User: Which surface of the target does this antibody cover? I have two sequences, starting with the target, a LysR substrate-binding domain-containing protein from unclassified Sphingobacterium: MENGKLDLGIMRAPIYSNELLTTPLFEDPMVIVGPSQVEFNSINFFNESFISFNQKYASEYHRLVINTCNRMGFEPKIVHQSNSMSSILELVAQGLGLAVVPYSTIKQYPHLNLKIMKLEIMDSKTEVILVSNIKSKNSALGEFIACIQKEYIDFNAS
And the starting antibody, heavy-chain and light-chain variable domains: VH: QVQLQESGPGLVKPSETLSLTCAVSGYSISDFYILGWIRQPPGKGLEWIGSIYNDGSTNYNPSLKSRVTISVDTSKNQFSLKLSSVTAADTAVYYCAGNGPGRVGLYNWGQGTLVTVSS VL: QSVLTQPPSVSAAPGQKVTISCSGSSSNLGKYAFSWYQQLPGTAPKRLIYDNKRRSSGIPDRFSGSKSGTSATLGITGLQTGDEADYYCGTLESPRSWVFGGGTKLEIK

Advisor: It covers a patch built from three stretches of the target. One is a helix and loop running from F40 to F46, which offers polar N41 and N44 beside greasy I43, F45 and F46. The second runs from N70 to E75 and carries the positive charge of R71 and the negative charge of E75. The third runs from M117 to D123, with acidic E120 and D123 around I121 and M122. The heavy chain mainly covers the first stretch and reaches E120 with CDR-H3. The light chain mainly covers the other two, and its CDR-L3 touches F46. Antibody residues are numbered straight along each chain. The structures and the binding changes discussed here are all computed predictions; none is a laboratory measurement.

User: Tell me if heavy-chain D55Y compromises binding.

Advisor: It doesn't; the substitution is predicted to strengthen binding by a large margin, so it joins the parent sequence. D55, in CDR-H2, hydrogen-bonds to target N44 and N47 and packs against N44. Y55 gives up those hydrogen bonds and lies against S42, I43 and N44, while heavy-chain Y33 gains packing on N41 and I43. The likely reason is that a broad aromatic side chain suits this mixed surface better than a small charged one.

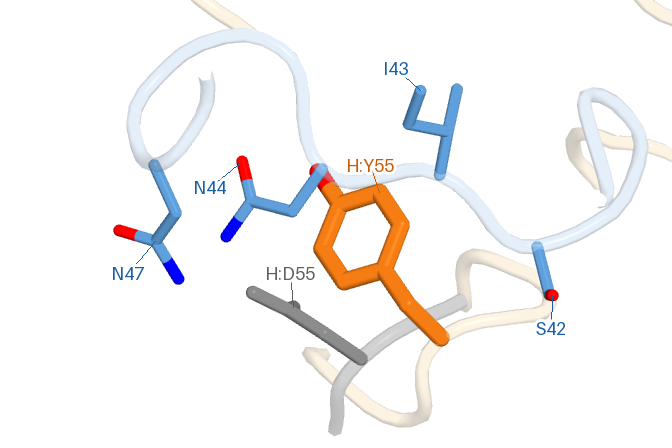
Heavy-chain D55Y near target S42, I43, N44 and N47, with the old side chain in gray, the new one in orange and the target's residues in blue. The close-ups each come from a single predicted structure, whose polar contacts are dashed; the text counts only contacts that most of the models share.

User: Comment on whether heavy-chain R103K together with light-chain Y50S favours or disfavours binding to the target.

Advisor: It does neither; the variant is predicted to bind about as well as the parent sequence, which stays as it was. R103 sits in CDR-H3, where it packs on target E120 and forms a salt bridge with it, and K103 does both as well. Y50, a light-chain framework residue, packs on E120, whereas S50 hydrogen-bonds to it. Keeping a positive charge opposite E120 probably helps explain the level result, though the pair doesn't show what each substitution does alone.

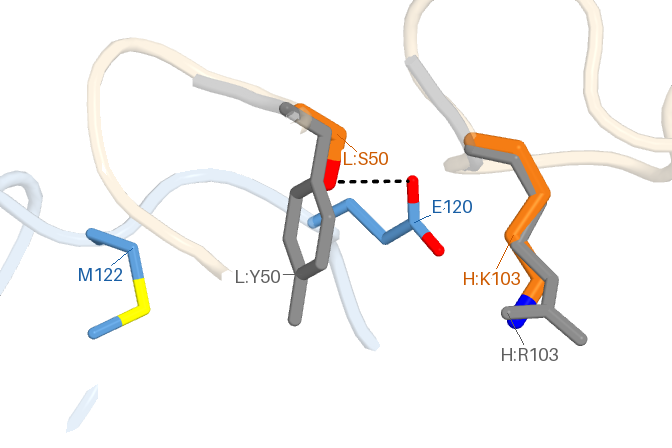
Heavy-chain R103K and light-chain Y50S, with target E120 and M122.

User: Would light-chain D51Y hurt how this binder sticks to the target?

Advisor: Yes, it's predicted to hurt badly, and the parent sequence keeps D51. This CDR-L2 aspartate forms a salt bridge with target R71, hydrogen-bonds to the backbone of M122 and packs on E120 and I121, despite having the like charge of D123 nearby. The prediction gives Y51 no reliable position, so its new contacts can't be read. A neutral tyrosine cannot replace the charge pairing with R71, which is the probable cost.

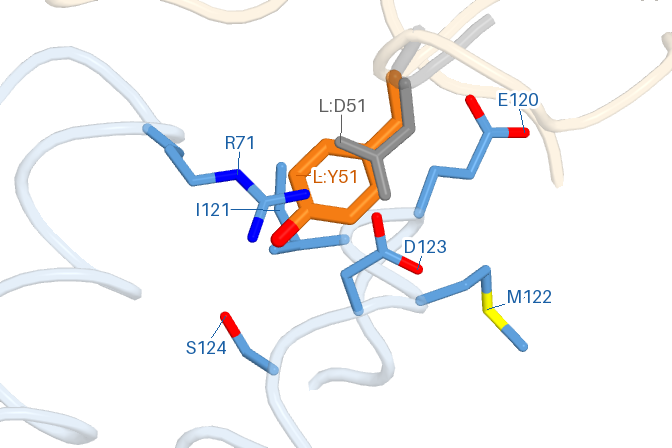
Light-chain D51Y laid onto the earlier pose, with target R71, E120, I121, M122, D123 and S124.

User: Is the variant with heavy-chain Y33F and Y55D predicted to be the better binder here?

Advisor: No, it's predicted to be far worse, and the parent sequence is unchanged. Y33, in CDR-H1, packs on target N41, I43 and F45, and its side chain hydrogen-bonds to the backbone of I43. Phenylalanine has no hydroxyl to make that bond. Y55D also brings back the original aspartate in place of the tyrosine that packs on S42, I43 and N44. Neither new side chain is placed with confidence. Losing polar reach at one position and aromatic surface at the other could both matter, but this variant can't separate them.

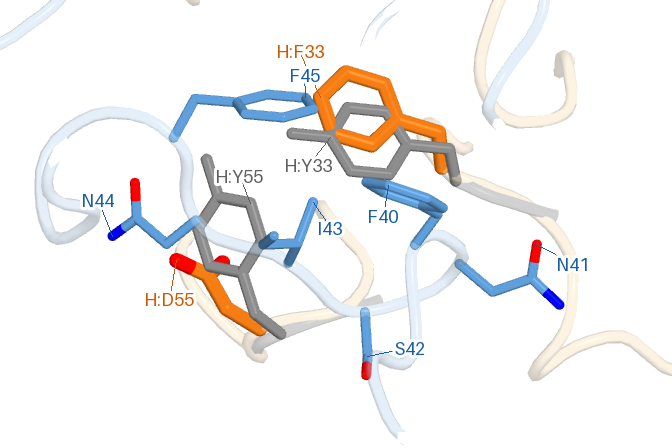
Heavy-chain Y33F and Y55D laid onto the earlier pose, with target F40, N41, S42, I43, N44 and F45.

User: Should heavy-chain N54S combined with light-chain Y50K be avoided?

Advisor: No, the combination is predicted to give binding a clear boost, and both substitutions enter the parent sequence. N54, in CDR-H2, hydrogen-bonds to the backbone of target N41 and packs on N41 and S42; S54 keeps the hydrogen bond without that packing. On the light chain, K50 still packs on E120, as Y50 does, and adds a salt bridge. Neighbouring D51, N52 and K53 also gain packing on M122, while a few heavy-chain contacts disappear. Lysine's charge suits acidic E120, which may contribute, but the gain belongs to the pair.

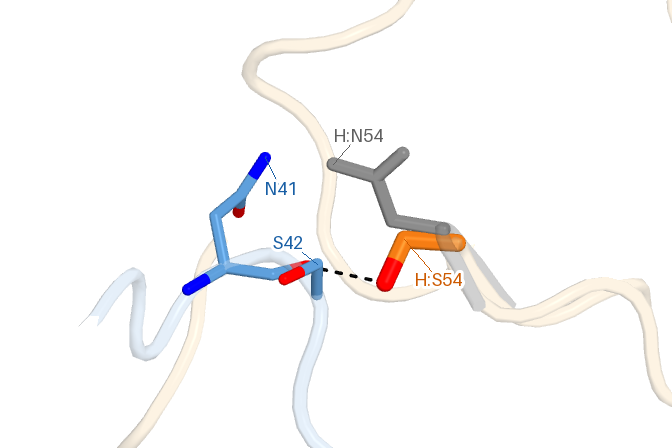
Heavy-chain N54S beside target N41 and S42.

User: Answer with up, down, or flat: how does the variant with heavy-chain P101V, light-chain G30D and light-chain N52S affect binding?

Advisor: Up. The predicted gain is clear, and all three substitutions are carried forward. In CDR-H3, P101 packs on target F40, N41 and M117; V101 keeps those contacts and adds F45. In CDR-L1, residue 30 has no steady target contact as either glycine or aspartate. In CDR-L2, N52 packs on M122 and hydrogen-bonds to D123, while S52 hydrogen-bonds to R71 instead. The salt bridge from light-chain K50 to E120 is no longer seen. Valine's fit to a largely greasy pocket is a plausible contributor, though the three changes aren't tested apart.

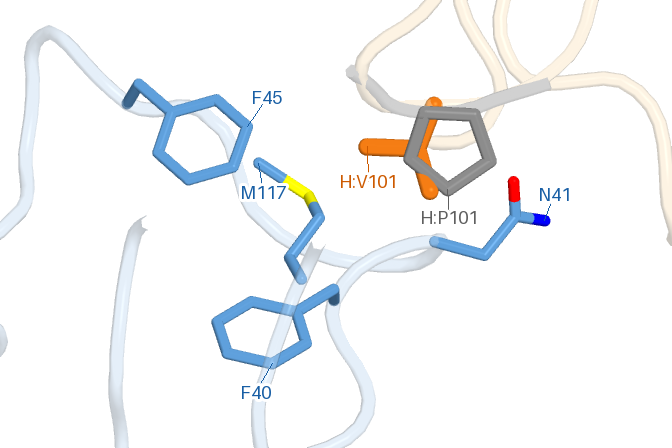
Heavy-chain P101V among target F40, N41, F45 and M117.

User: Tell me if heavy-chain Y55G compromises binding.

Advisor: Yes, binding is predicted to be severely compromised, so Y55 stays in the parent sequence. Y55 packs on target I43 and N44, whereas G55 only grazes S42. Heavy-chain Y33 also loses its packing on N41 and its hydrogen bond to the backbone of I43. New hydrogen bonds from D31 to N41 and from S54 to the I43 backbone don't rescue the prediction. Glycine has no side chain to cover this surface, which is the simplest explanation.

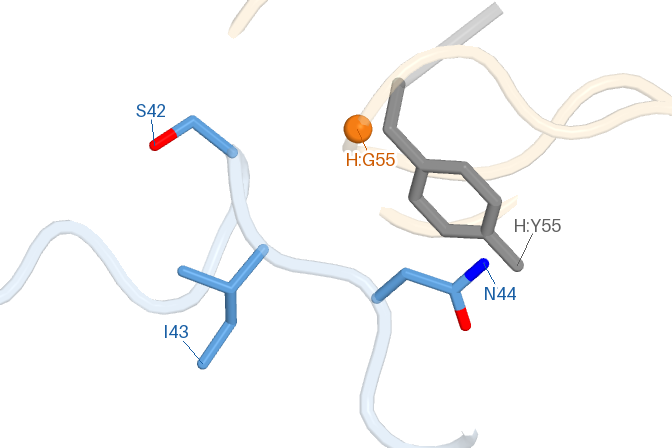
Heavy-chain Y55G near target S42, I43 and N44.

User: Comment on whether light-chain A33D plus R54V favours or disfavours binding to the target.

Advisor: It disfavours binding, with a large predicted loss, and the parent sequence stands. A33, in CDR-L1, packs on target R71 and pairs with it backbone to backbone. D33 still packs there and gains a salt bridge, but the backbone pairing is gone. In CDR-L2, V54 packs on M122 just as R54 does. Farther away, heavy-chain V104 loses its backbone hydrogen bond to E120 and its packing there. An acid facing R71 looks like sensible chemistry, so the contacts don't fully explain so large a drop; the lost backbone bonds may be part of it.

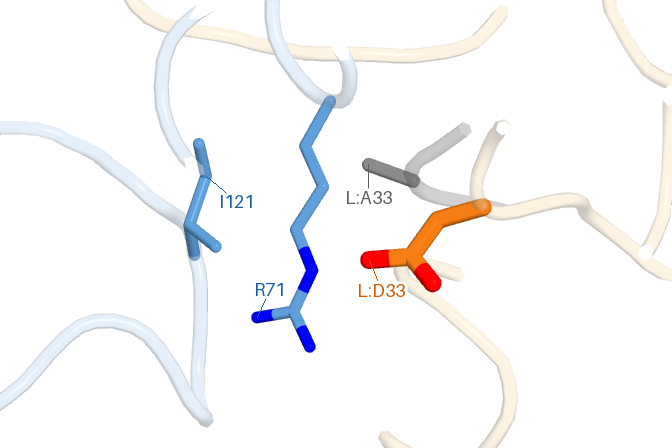
Light-chain A33D near target R71 and I121.

User: Would light-chain D51L hurt how this binder sticks to the target?

Advisor: Yes, it's predicted to hurt, by a clear margin, and D51 is retained. In the parent sequence D51 forms a salt bridge with target R71, hydrogen-bonds to the backbone of M122 and packs on I121. L51 has no steady contact with the target. As with tyrosine here, an uncharged side chain can't pair with R71, and that probably accounts for much of the loss.

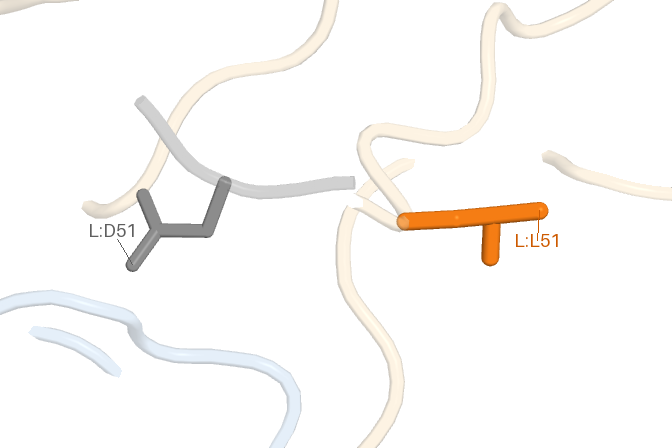
Light-chain D51L, with the old binder laid onto the new pose and no target residue close enough to be drawn.

User: Is the heavy-chain G102S variant predicted to be the better binder here?

Advisor: No, it's predicted to be far worse, and the parent sequence keeps G102. This CDR-H3 glycine pairs backbone to backbone with target E120, and S102 still does. The changes appear around it: heavy-chain V104 loses its backbone hydrogen bond to E120 and its packing there, and light-chain A33 loses its backbone pairing with R71. New contacts from light-chain Y32 to N70 and K53 to D123 don't make up for this. Even a small added side chain may disturb this tight spot.

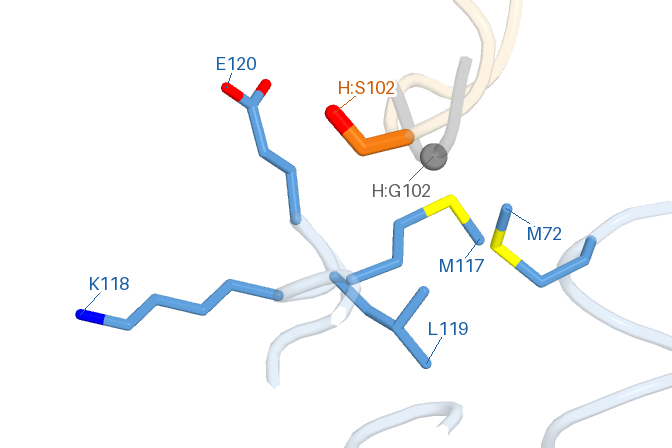
Heavy-chain G102S near target M72, M117, K118, L119 and E120.

User: Should the variant with heavy-chain Y55F, heavy-chain G102M and light-chain D51S be avoided?

Advisor: Yes, predicted binding drops a long way, and none of the three is kept. F55 still packs on target I43 and N44 and adds F46. M102 buries itself among I32, F45, M72, F74, M117 and L119, but the backbone pairing of G102 with E120 is lost. S51 keeps packing on I121 without the salt bridge to R71 or the hydrogen bond to the M122 backbone. More greasy contact evidently doesn't offset the losses in this prediction, though the share of each substitution is unknown.

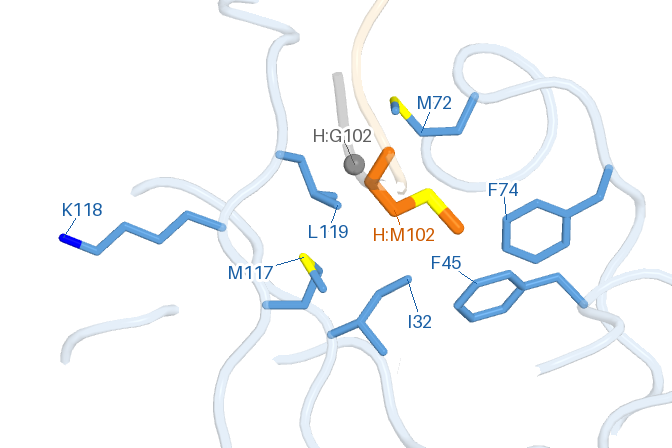
Heavy-chain G102M among target I32, F45, M72, F74, M117, K118 and L119.

User: Answer with up, down, or flat: how does the variant with heavy-chain Y33F and V101P affect binding?

Advisor: Down, and by a large predicted margin, so the parent sequence is unchanged. F33 still packs on target N41 and F45, but the hydrogen bond from Y33 to the backbone of I43 is gone. P101, the original residue, keeps F40, N41 and M117 and loses the F45 contact that V101 makes. The missing hydroxyl at position 33 is a reasonable suspect, but the proline changes at the same time.

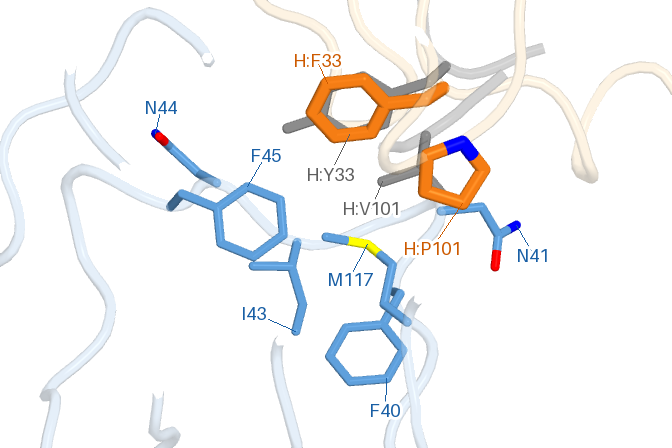
Heavy-chain V101P and Y33F, with target F40, N41, I43, N44, F45 and M117.

User: Tell me if heavy-chain Y55H with R103L compromises binding.

Advisor: Yes, binding is predicted to be badly compromised, and both parent residues stay. H55 packs on target I43 and N44, the same residues Y55 touches. L103 still packs on E120 but can't form the salt bridge that R103 makes. That lost charge pairing is the clearest difference, although histidine's smaller ring could also play a part.

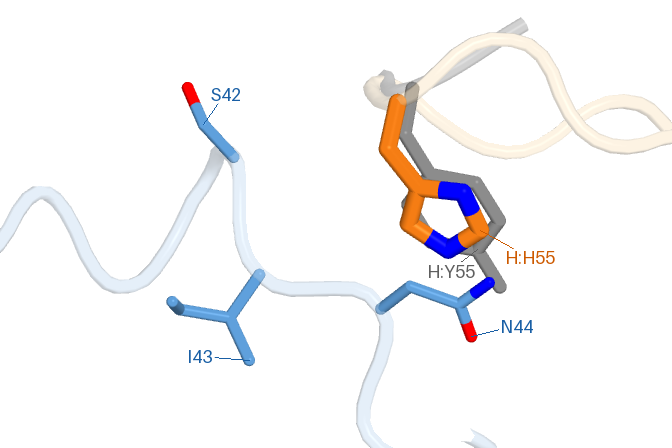
Heavy-chain Y55H near target S42, I43 and N44.

User: Comment on whether light-chain Y32P favours or disfavours binding to the target.

Advisor: It disfavours binding, with a large predicted drop, so Y32 remains. In the parent sequence this CDR-L1 tyrosine packs on target G73. The prediction doesn't settle on a position for P32, so the contacts alone can't explain the loss. Proline's rigid ring may disturb a loop whose neighbours, K31 and A33, also touch the target.

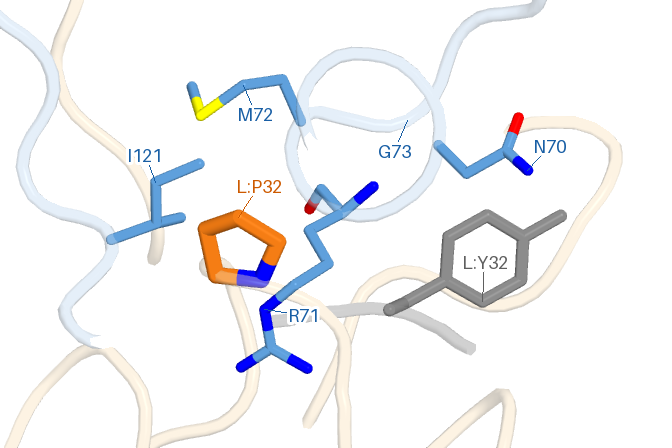
Light-chain Y32P laid onto the earlier pose, with target N70, R71, M72, G73 and I121.

User: Would light-chain K31Y together with L92S hurt how this binder sticks to the target?

Advisor: Yes, it's predicted to hurt badly, and the parent sequence is kept. K31, in CDR-L1, packs on target N70 and forms a salt bridge with E75; Y31 keeps only the packing. In CDR-L3, L92 makes slight contact with G73, and S92 makes none that is steady. Light-chain A33 also loses its backbone pairing with R71. Losing the positive charge opposite E75 is the likeliest cost, though the two substitutions aren't separated.

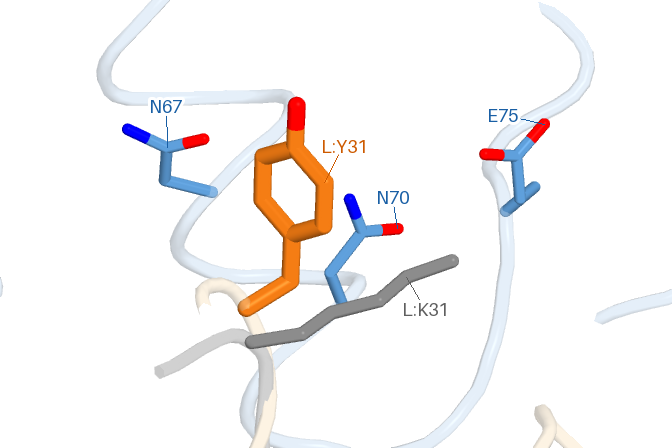
Light-chain K31Y near target N67, N70 and E75.

User: Which sequence stands as the best overall?

Advisor: The parent sequence that carries heavy-chain N54S, D55Y and P101V with light-chain G30D, Y50K and N52S. It is predicted to bind far better than the starting antibody: VH: QVQLQESGPGLVKPSETLSLTCAVSGYSISDFYILGWIRQPPGKGLEWIGSIYSYGSTNYNPSLKSRVTISVDTSKNQFSLKLSSVTAADTAVYYCAGNGVGRVGLYNWGQGTLVTVSS VL: QSVLTQPPSVSAAPGQKVTISCSGSSSNLDKYAFSWYQQLPGTAPKRLIKDSKRRSSGIPDRFSGSKSGTSATLGITGLQTGDEADYYCGTLESPRSWVFGGGTKLEIK

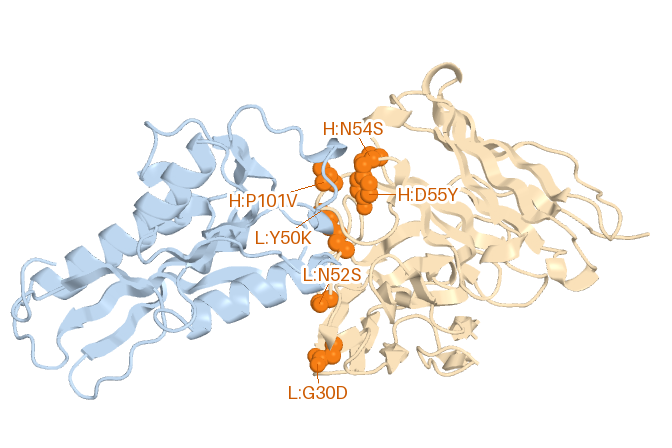
The whole final complex, with the target in pale blue, the binder in pale orange and the side chains that differ from the start as orange spheres.

User: What does this target want from a binder?

Advisor: On the heavy chain, the predictions favor tyrosine at position 55, against target I43 and N44. Aspartate and glycine each do much worse there when changed alone; histidine and phenylalanine appear only in losing combinations. Y33 looks worth keeping for its hydrogen bond to the I43 backbone, though Y33F is never tested alone. A small polar residue at 54 can hold the N41 backbone, and a compact greasy residue at 101 suits F40, F45 and M117. Position 102 favors glycine, since serine alone is costly. Position 103 favors a positive charge facing E120: lysine is tolerated, while leucine appears in a losing pair.

On the light chain, D51 is the clearest requirement, because it pairs with R71 and both single replacements lose. K31 suits E75, and Y32 should not become proline. A33 is best left small, even though an acid there can reach R71. Position 50 looks more flexible, with lysine present in the best design.

Avoid removing charges that already have partners, adding side chains at heavy-chain position 102, or trading hydrogen bonds for greasy bulk without a test. Where substitutions came together, these lessons remain tentative, and single changes would be the way to check them.